# A Minibinder at the Surface of a YkuS Family Protein

The target was a YkuS family protein from Proteinivoraceae, possibly a single domain of it.

Target sequence: MRNIVAVEDGLTDVKQALENAGFKTVNLSQNVTNPVAVVVTGMDENFLGMQTVTNEVPVIDCRALTAEQVVEEVQRRIVH

The site consisted largely of loops, including target residues T41 to D44 and M50 to T54, with contributions from helices and strands. A 77-residue minibinder faced it with its first and third helices and a loop.

Starting binder: SPLPGESPEEYAARRRREFMIYLKEIQKMAEENNLQDIAVVKAIIKAYEELLAKFPERAQFTNWLINQYKARLKELQ

A model of the two together, with the target as the first chain:
């Protein structure tokens, strides 16, 4: 049971940092279902309870964050 | 398109704010309605498709959401 984080294409440093922290990452374009979090750039703020039909998923905007800060935010927002 | 006197940075920031406003409206519709209802799911997909057209710079994220709701629609049909 691995925690999968979906990451927008092009966020290479973010993907690397998440994998170094023990997460599995997939590109958001791969139509992943039920990720523990989604990381994007270019939103105005985080959306911590994005309804995806069967559950709510935190969406973290990384525009103003370092890759390490993104990891911390993902860790803070996931449940188990 | 940029407004008169709007810098590229101001324009980008306004686009981010506008996207978030529309996104929150669609999310409210999803939260307040029955996602077992085919008509509701179709309305949400249509709303996200309109969002996609207005904000092509967010296509990857918006398409991901559309795909989740299209999969639900397939289940209900």
């Amino acid at each position: 049971m691995r925690n999968i984080v979906a990451v927008e294409d092009g966020l290479t440093d973010v993907k690397q940092a998440l994998e170094n922290a023990g997460f599995k990452t997939v590109n958001l374009s791969q139509n992943v279902t039920n990720p523990v979090a989604v990381v994007v750039t270019g939103m105005d703020e985080n959306f911590l309870g994005m309804q995806t039909v069967t559950n709510e998923v935190p969406v973290i905007d990384c525009r103003a964050l370092t890759a390490e800060q993104v990891v911390e935010e993902v860790q803070r927002r996931i449940v188990h | 398109s940029p407004l008169p006197g709007e810098s590229p940075e101001e324009y980008a920031a306004r686009r981010r704010r506008e996207f978030m406003i529309y996104l929150k409206e669609i999310q409210k519709m999803a939260e307040e309605n029955n996602l077992q209802d085919i008509a509701v799911v179709k309305a949400i997909i249509k709303a996200y498709e309109e969002l996609l057209a207005k904000f092509p710079e967010r296509a990857q994220f918006t398409n991901w959401l559309i795909n989740q709701y299209k999969a639900r629609l397939k289940e209900l049909q």

All structures and outcomes here were computed, and none was checked by experiment. Each design added mutations to the running best, initially the starting binder.

## The polar margins

Relative to the running best, R16->H + Q68->R was predicted to bind far worse. Binder R16 had lain along target G42, M43, D44 and R63, whereas histidine reached only G42. Binder R68 exchanged the glutamine's hydrogen bond to target N31 for bonds to T33, N34 and N55. New hydrogen bonds were thus no guarantee of improvement.

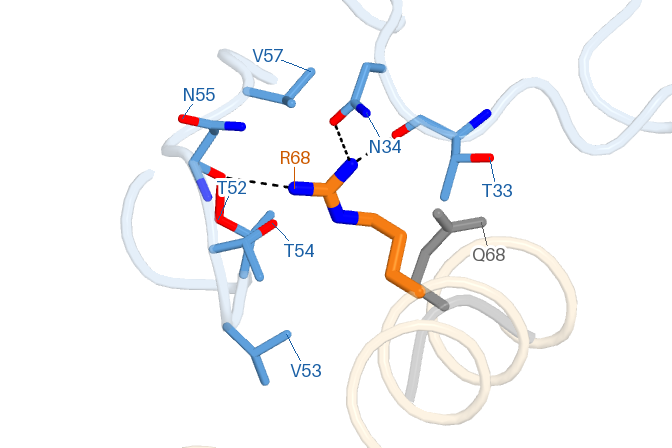
Q68->R near target T33, N34 and N55, with the old side chain gray, the new one orange and target residues blue. Throughout, dashed lines are the polar contacts of just the one model drawn; some don't hold up in repeat predictions, and the text doesn't count them.

Under K42->E + Q68->A, computed affinity went down. Binder position 42 had no steady target contact in either form. Alanine at 68 gave up the hydrogen bond to target N31 and only grazed V53, making it the likelier cause, although the charge reversal could have acted indirectly.

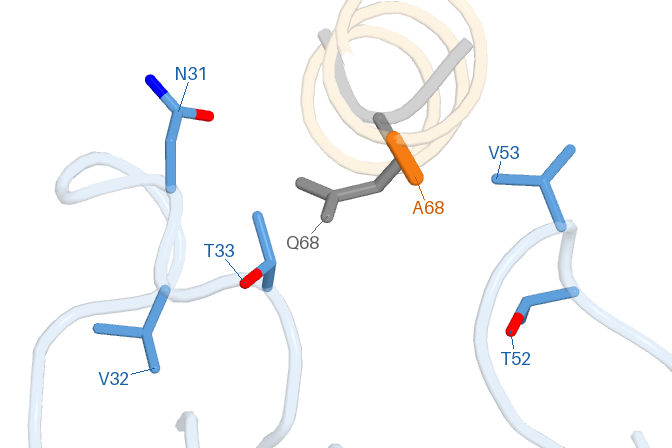
Q68->A beside target N31, V32 and V53.

Adding K24->R + L65->A was expected to weaken binding. Arginine kept the salt bridge to target E45 but lost the lysine's contact with F47. Alanine scarcely reached target M50, against which leucine had rested. Reduced nonpolar contact was a plausible explanation.

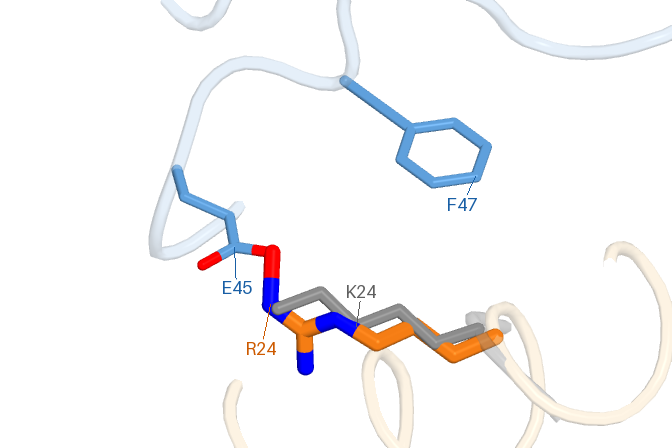
K24->R beside target E45 and F47.

## The hydrophobic center and its neighbors

L23->F + F61->L probably left the binder holding the target more tightly, and it became the running best. Binder L23 had touched only target M50, while phenylalanine spanned M43, F47 and M50. Leucine at 61 retained target L28, V40 and M50 but released M43 and V59. Moving the aromatic ring between helices may have fitted this greasy patch better, though neither mutation was tried alone.

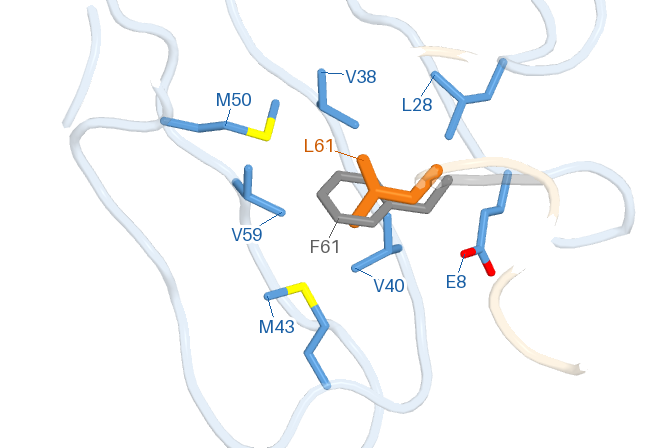
F61->L among target L28, V40, M43, M50 and V59.

With the new running best as baseline, F23->Y + Q68->K sharply lowered predicted affinity. Tyrosine lost target M50, and lysine traded the hydrogen bond to target N31 for a salt bridge to E56. The binder shifted, and its K24 parted from target E45. A hydroxyl may have been poorly suited to the nonpolar patch.

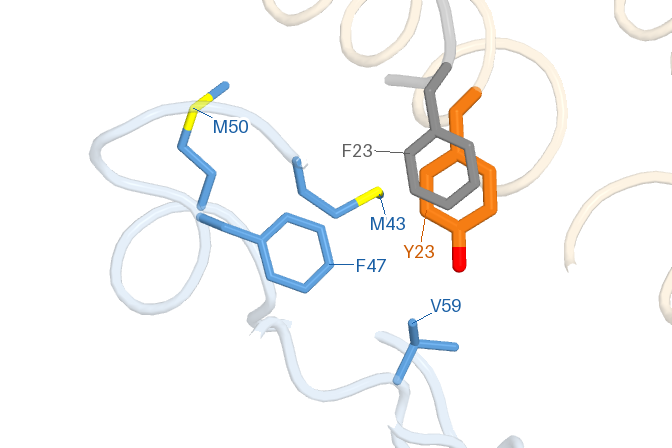
F23->Y beside target M43, F47 and M50.

Per the model, binding after R58->I + L61->F moved steeply downward. Isoleucine touched target M43 but could not replace the arginine's hydrogen bond to the T41 backbone. The restored F61 kept target V40 and exchanged L28 and M50 for M43, F47 and V59. Binder F23 lost target M43, suggesting that the rings competed for space.

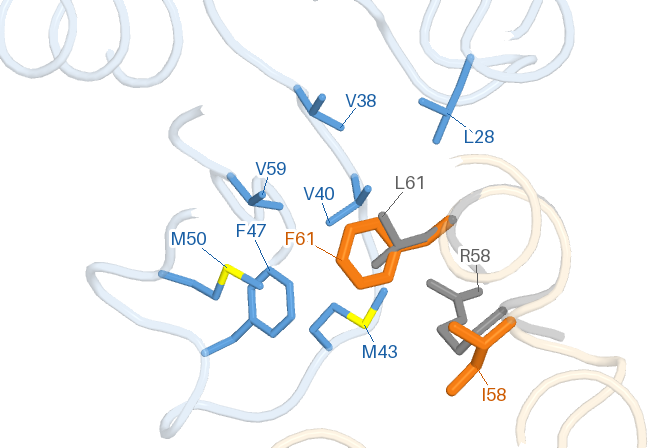
L61->F + R58->I, with target V40, M43, F47 and M50.

Compared with the running best, R16->K + F23->Y probably bound much worse. Lysine stayed near the like-charged target R63 and touched G42, but lost M43 and D44. Tyrosine this time kept target F47 and M50 while losing M43, again covering less of the patch than phenylalanine had.

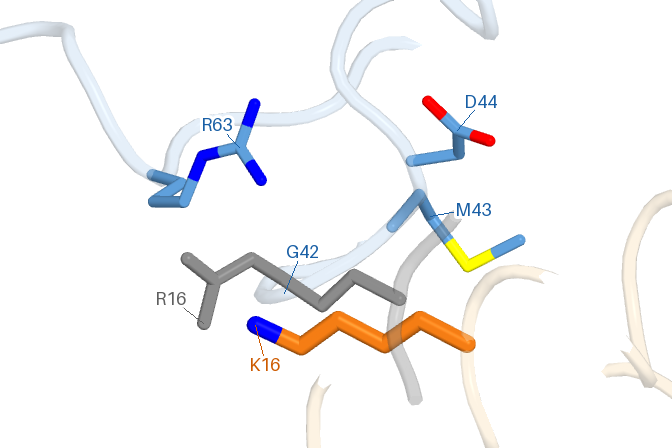
R16->K beside target G42, M43, D44 and R63.

Under R16->K + L65->I, modelled affinity fell greatly. Lysine rested against target D44, without the arginine's contacts to G42 and M43, while isoleucine preserved the contact with target M50. Arginine's broad, flat end may have covered this loop better than lysine could, despite their equal charge.

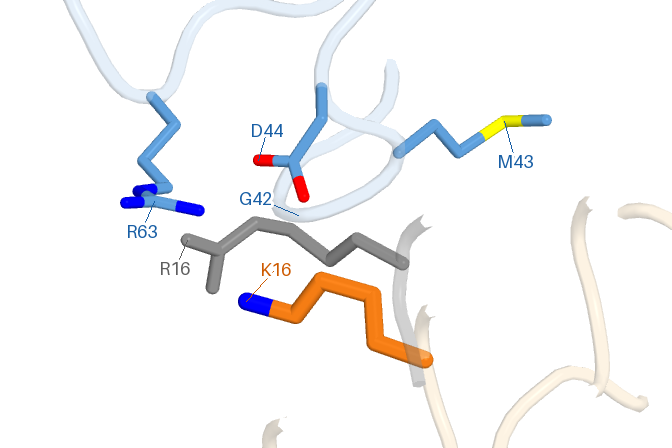
R16->K with target G42, M43, D44 and R63.

Adding L65->F + R72->Q was predicted to make binding much weaker. Binder positions 65 and 72 still met target M50 and V53, respectively. Elsewhere, binder F19 lost target M43, and binder R16 formed a salt bridge with target D44. These contacts did not explain so large a decline.

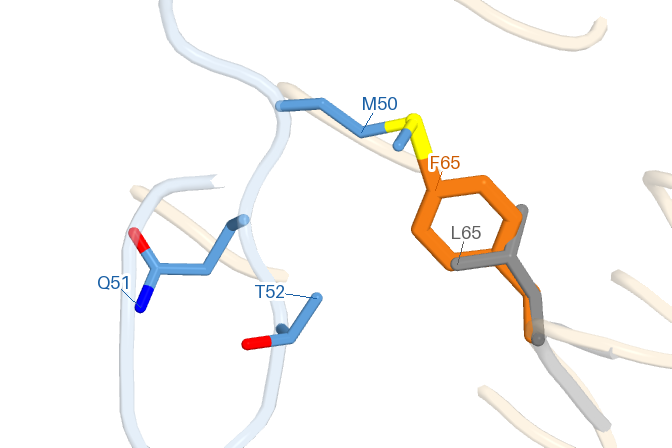
L65->F near target M50, Q51 and T52.

F19->W + F23->I probably left the binder attached less tightly. Tryptophan kept target M43 and added F47, but isoleucine held only F47, surrendering M43 and M50. The larger ring at 19 apparently could not make up for the shorter reach at 23.

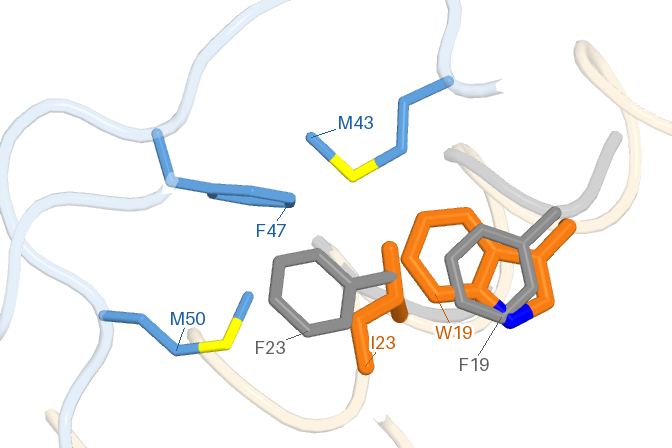
F23->I + F19->W beside target M43, F47 and M50.

## The surrounding loops

Against the same baseline, F23->G + Q60->K greatly reduced predicted affinity. The model could not place this binder reliably, so its contacts were unknown. The mutations removed both the ring covering the target's hydrophobic patch and the glutamine that had lain against target E8 and D9, hydrogen-bonding to the D9 backbone.

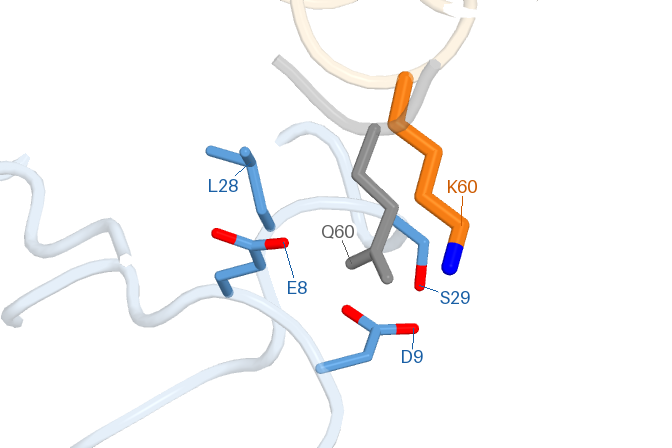
Q60->K with target E8, D9, L28 and S29.

In the model, binding after F19->L + A30->M dropped substantially. Leucine still touched target M43, while methionine only brushed target Q51, where alanine had sat closely. Binder K24 and Q27 both lost target F47, suggesting that the first helix was less well seated.

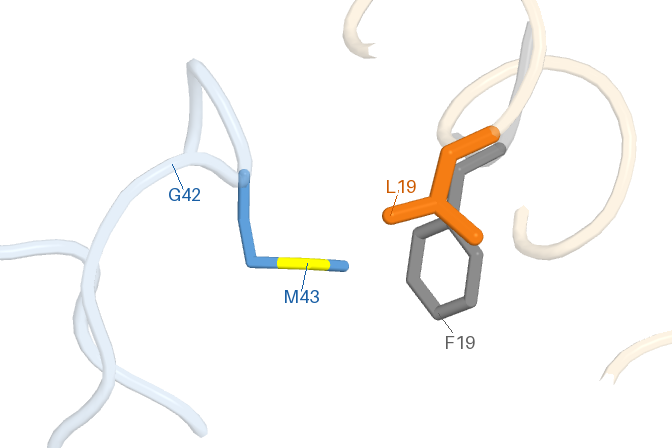
F19->L beside target G42 and M43.

Relative to the running best, Q27->K + W64->Y probably bound far worse. Binder Q27 had contacted target F47 and M50 and hydrogen-bonded to the Q51 backbone; lysine merely skimmed L48. Tyrosine retained target L28, P35 and V38 but lost N31, M50, T52 and the hydrogen bond to the V32 backbone. Tryptophan's wide ring and NH donor seemed well matched to this partly polar surface.

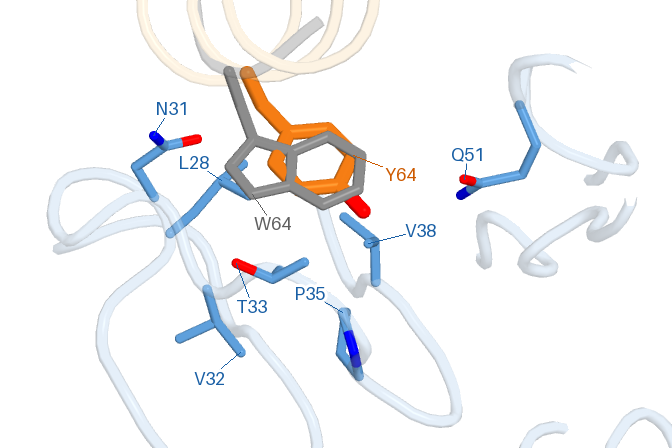
W64->Y among target L28, N31, V32, P35 and V38.

Under R58->A + Y69->E, predicted affinity declined. Alanine gave up the hydrogen bond to the target T41 backbone and the contact with G42. Glutamate bonded to target T54, whereas tyrosine had bonded to the Q51 backbone and leaned on V53. The binder changed position, perhaps because both attachments had been altered.

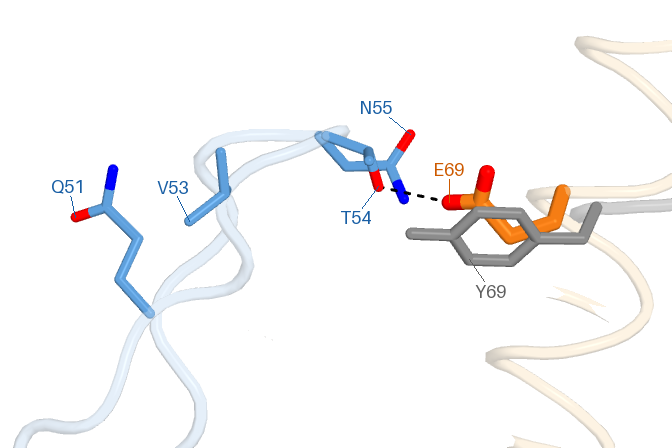
Y69->E near target Q51, V53 and T54.

Adding M20->L + R58->Q was expected to tighten binding, and this design became the running best. Leucine kept target D44 and exchanged M43 and E45 for N46 and F47. Glutamine hydrogen-bonded to the target backbone at G42 as well as T41, and touched M43. Its amide may have suited the exposed backbone in a way that isoleucine and alanine could not, although L20 might also have contributed. The gain came despite losing the salt bridge from binder K24 to target E45.

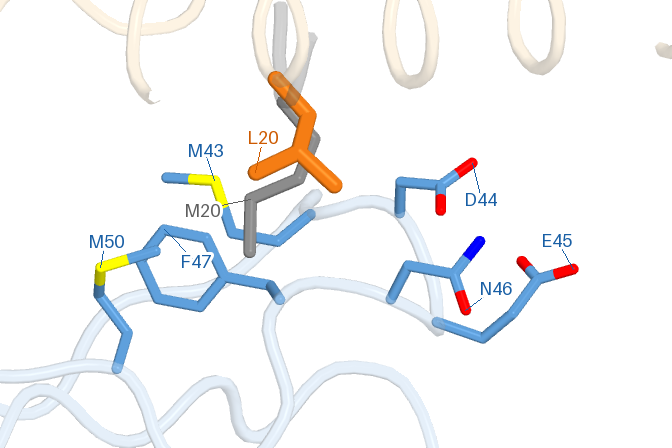
M20->L beside target M43, D44, E45, N46 and F47.

L20->R + Q60->Y probably left the binder holding the target far less tightly. No dependable arrangement of the complex emerged. A charge had replaced the leucine beside target F47, and a bulky ring had replaced the glutamine bonded to the target D9 backbone. Either could have been responsible.

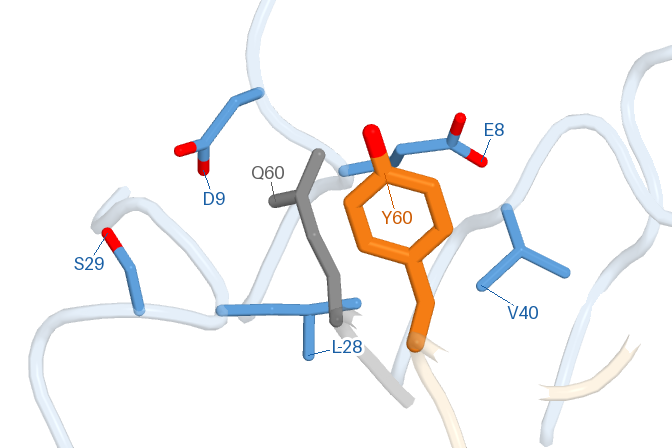
Q60->Y with target E8, D9, L28 and S29.

## The interface as a whole

The best design carried M20->L + L23->F + R58->Q + F61->L. It was predicted to bind far better than the starting binder, with a confidently modelled interface.

Final binder: SPLPGESPEEYAARRRREFLIYFKEIQKMAEENNLQDIAVVKAIIKAYEELLAKFPEQAQLTNWLINQYKARLKELQ

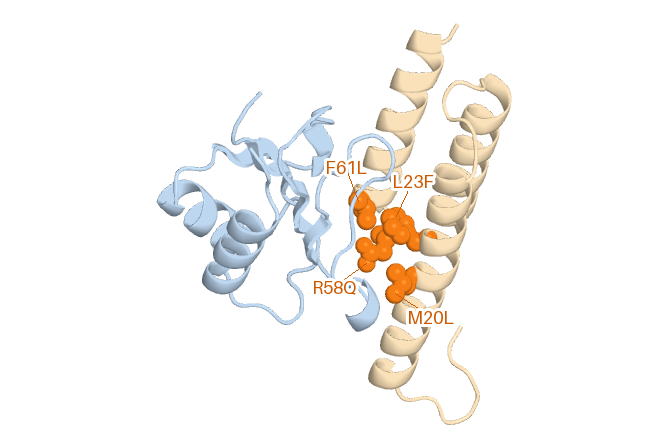
The final complex, with the target pale blue, the binder pale orange and side chains differing from the start shown as orange spheres.

Because mutations came in pairs, preferences at single positions remained inferences. The predictions favored a fitted hydrophobic center: binder F19 on target M43, L20 beside F47, F23 across F47 and M50, and a compact L61 against V40 and V59. Binder W64 supplied a broad ring over target L28, P35 and V38 and a hydrogen bond to the V32 backbone.

Around this center, the predictions favored neutral amides, with binder Q27, Q58, Q60 and Q68 bonding to target Q51, T41 and G42, D9, and N31 and V32, respectively, mostly through the backbone. They also favored keeping binder R16 along the target loop from G42 to D44, L65 unchanged, and Y69 near target T54.

The predictions argued against tyrosine or smaller side chains at binder position 23, phenylalanines at both 23 and 61, a smaller ring at 64, lysine or histidine at 16, and positive charges in place of the glutamines at 27, 60 and 68.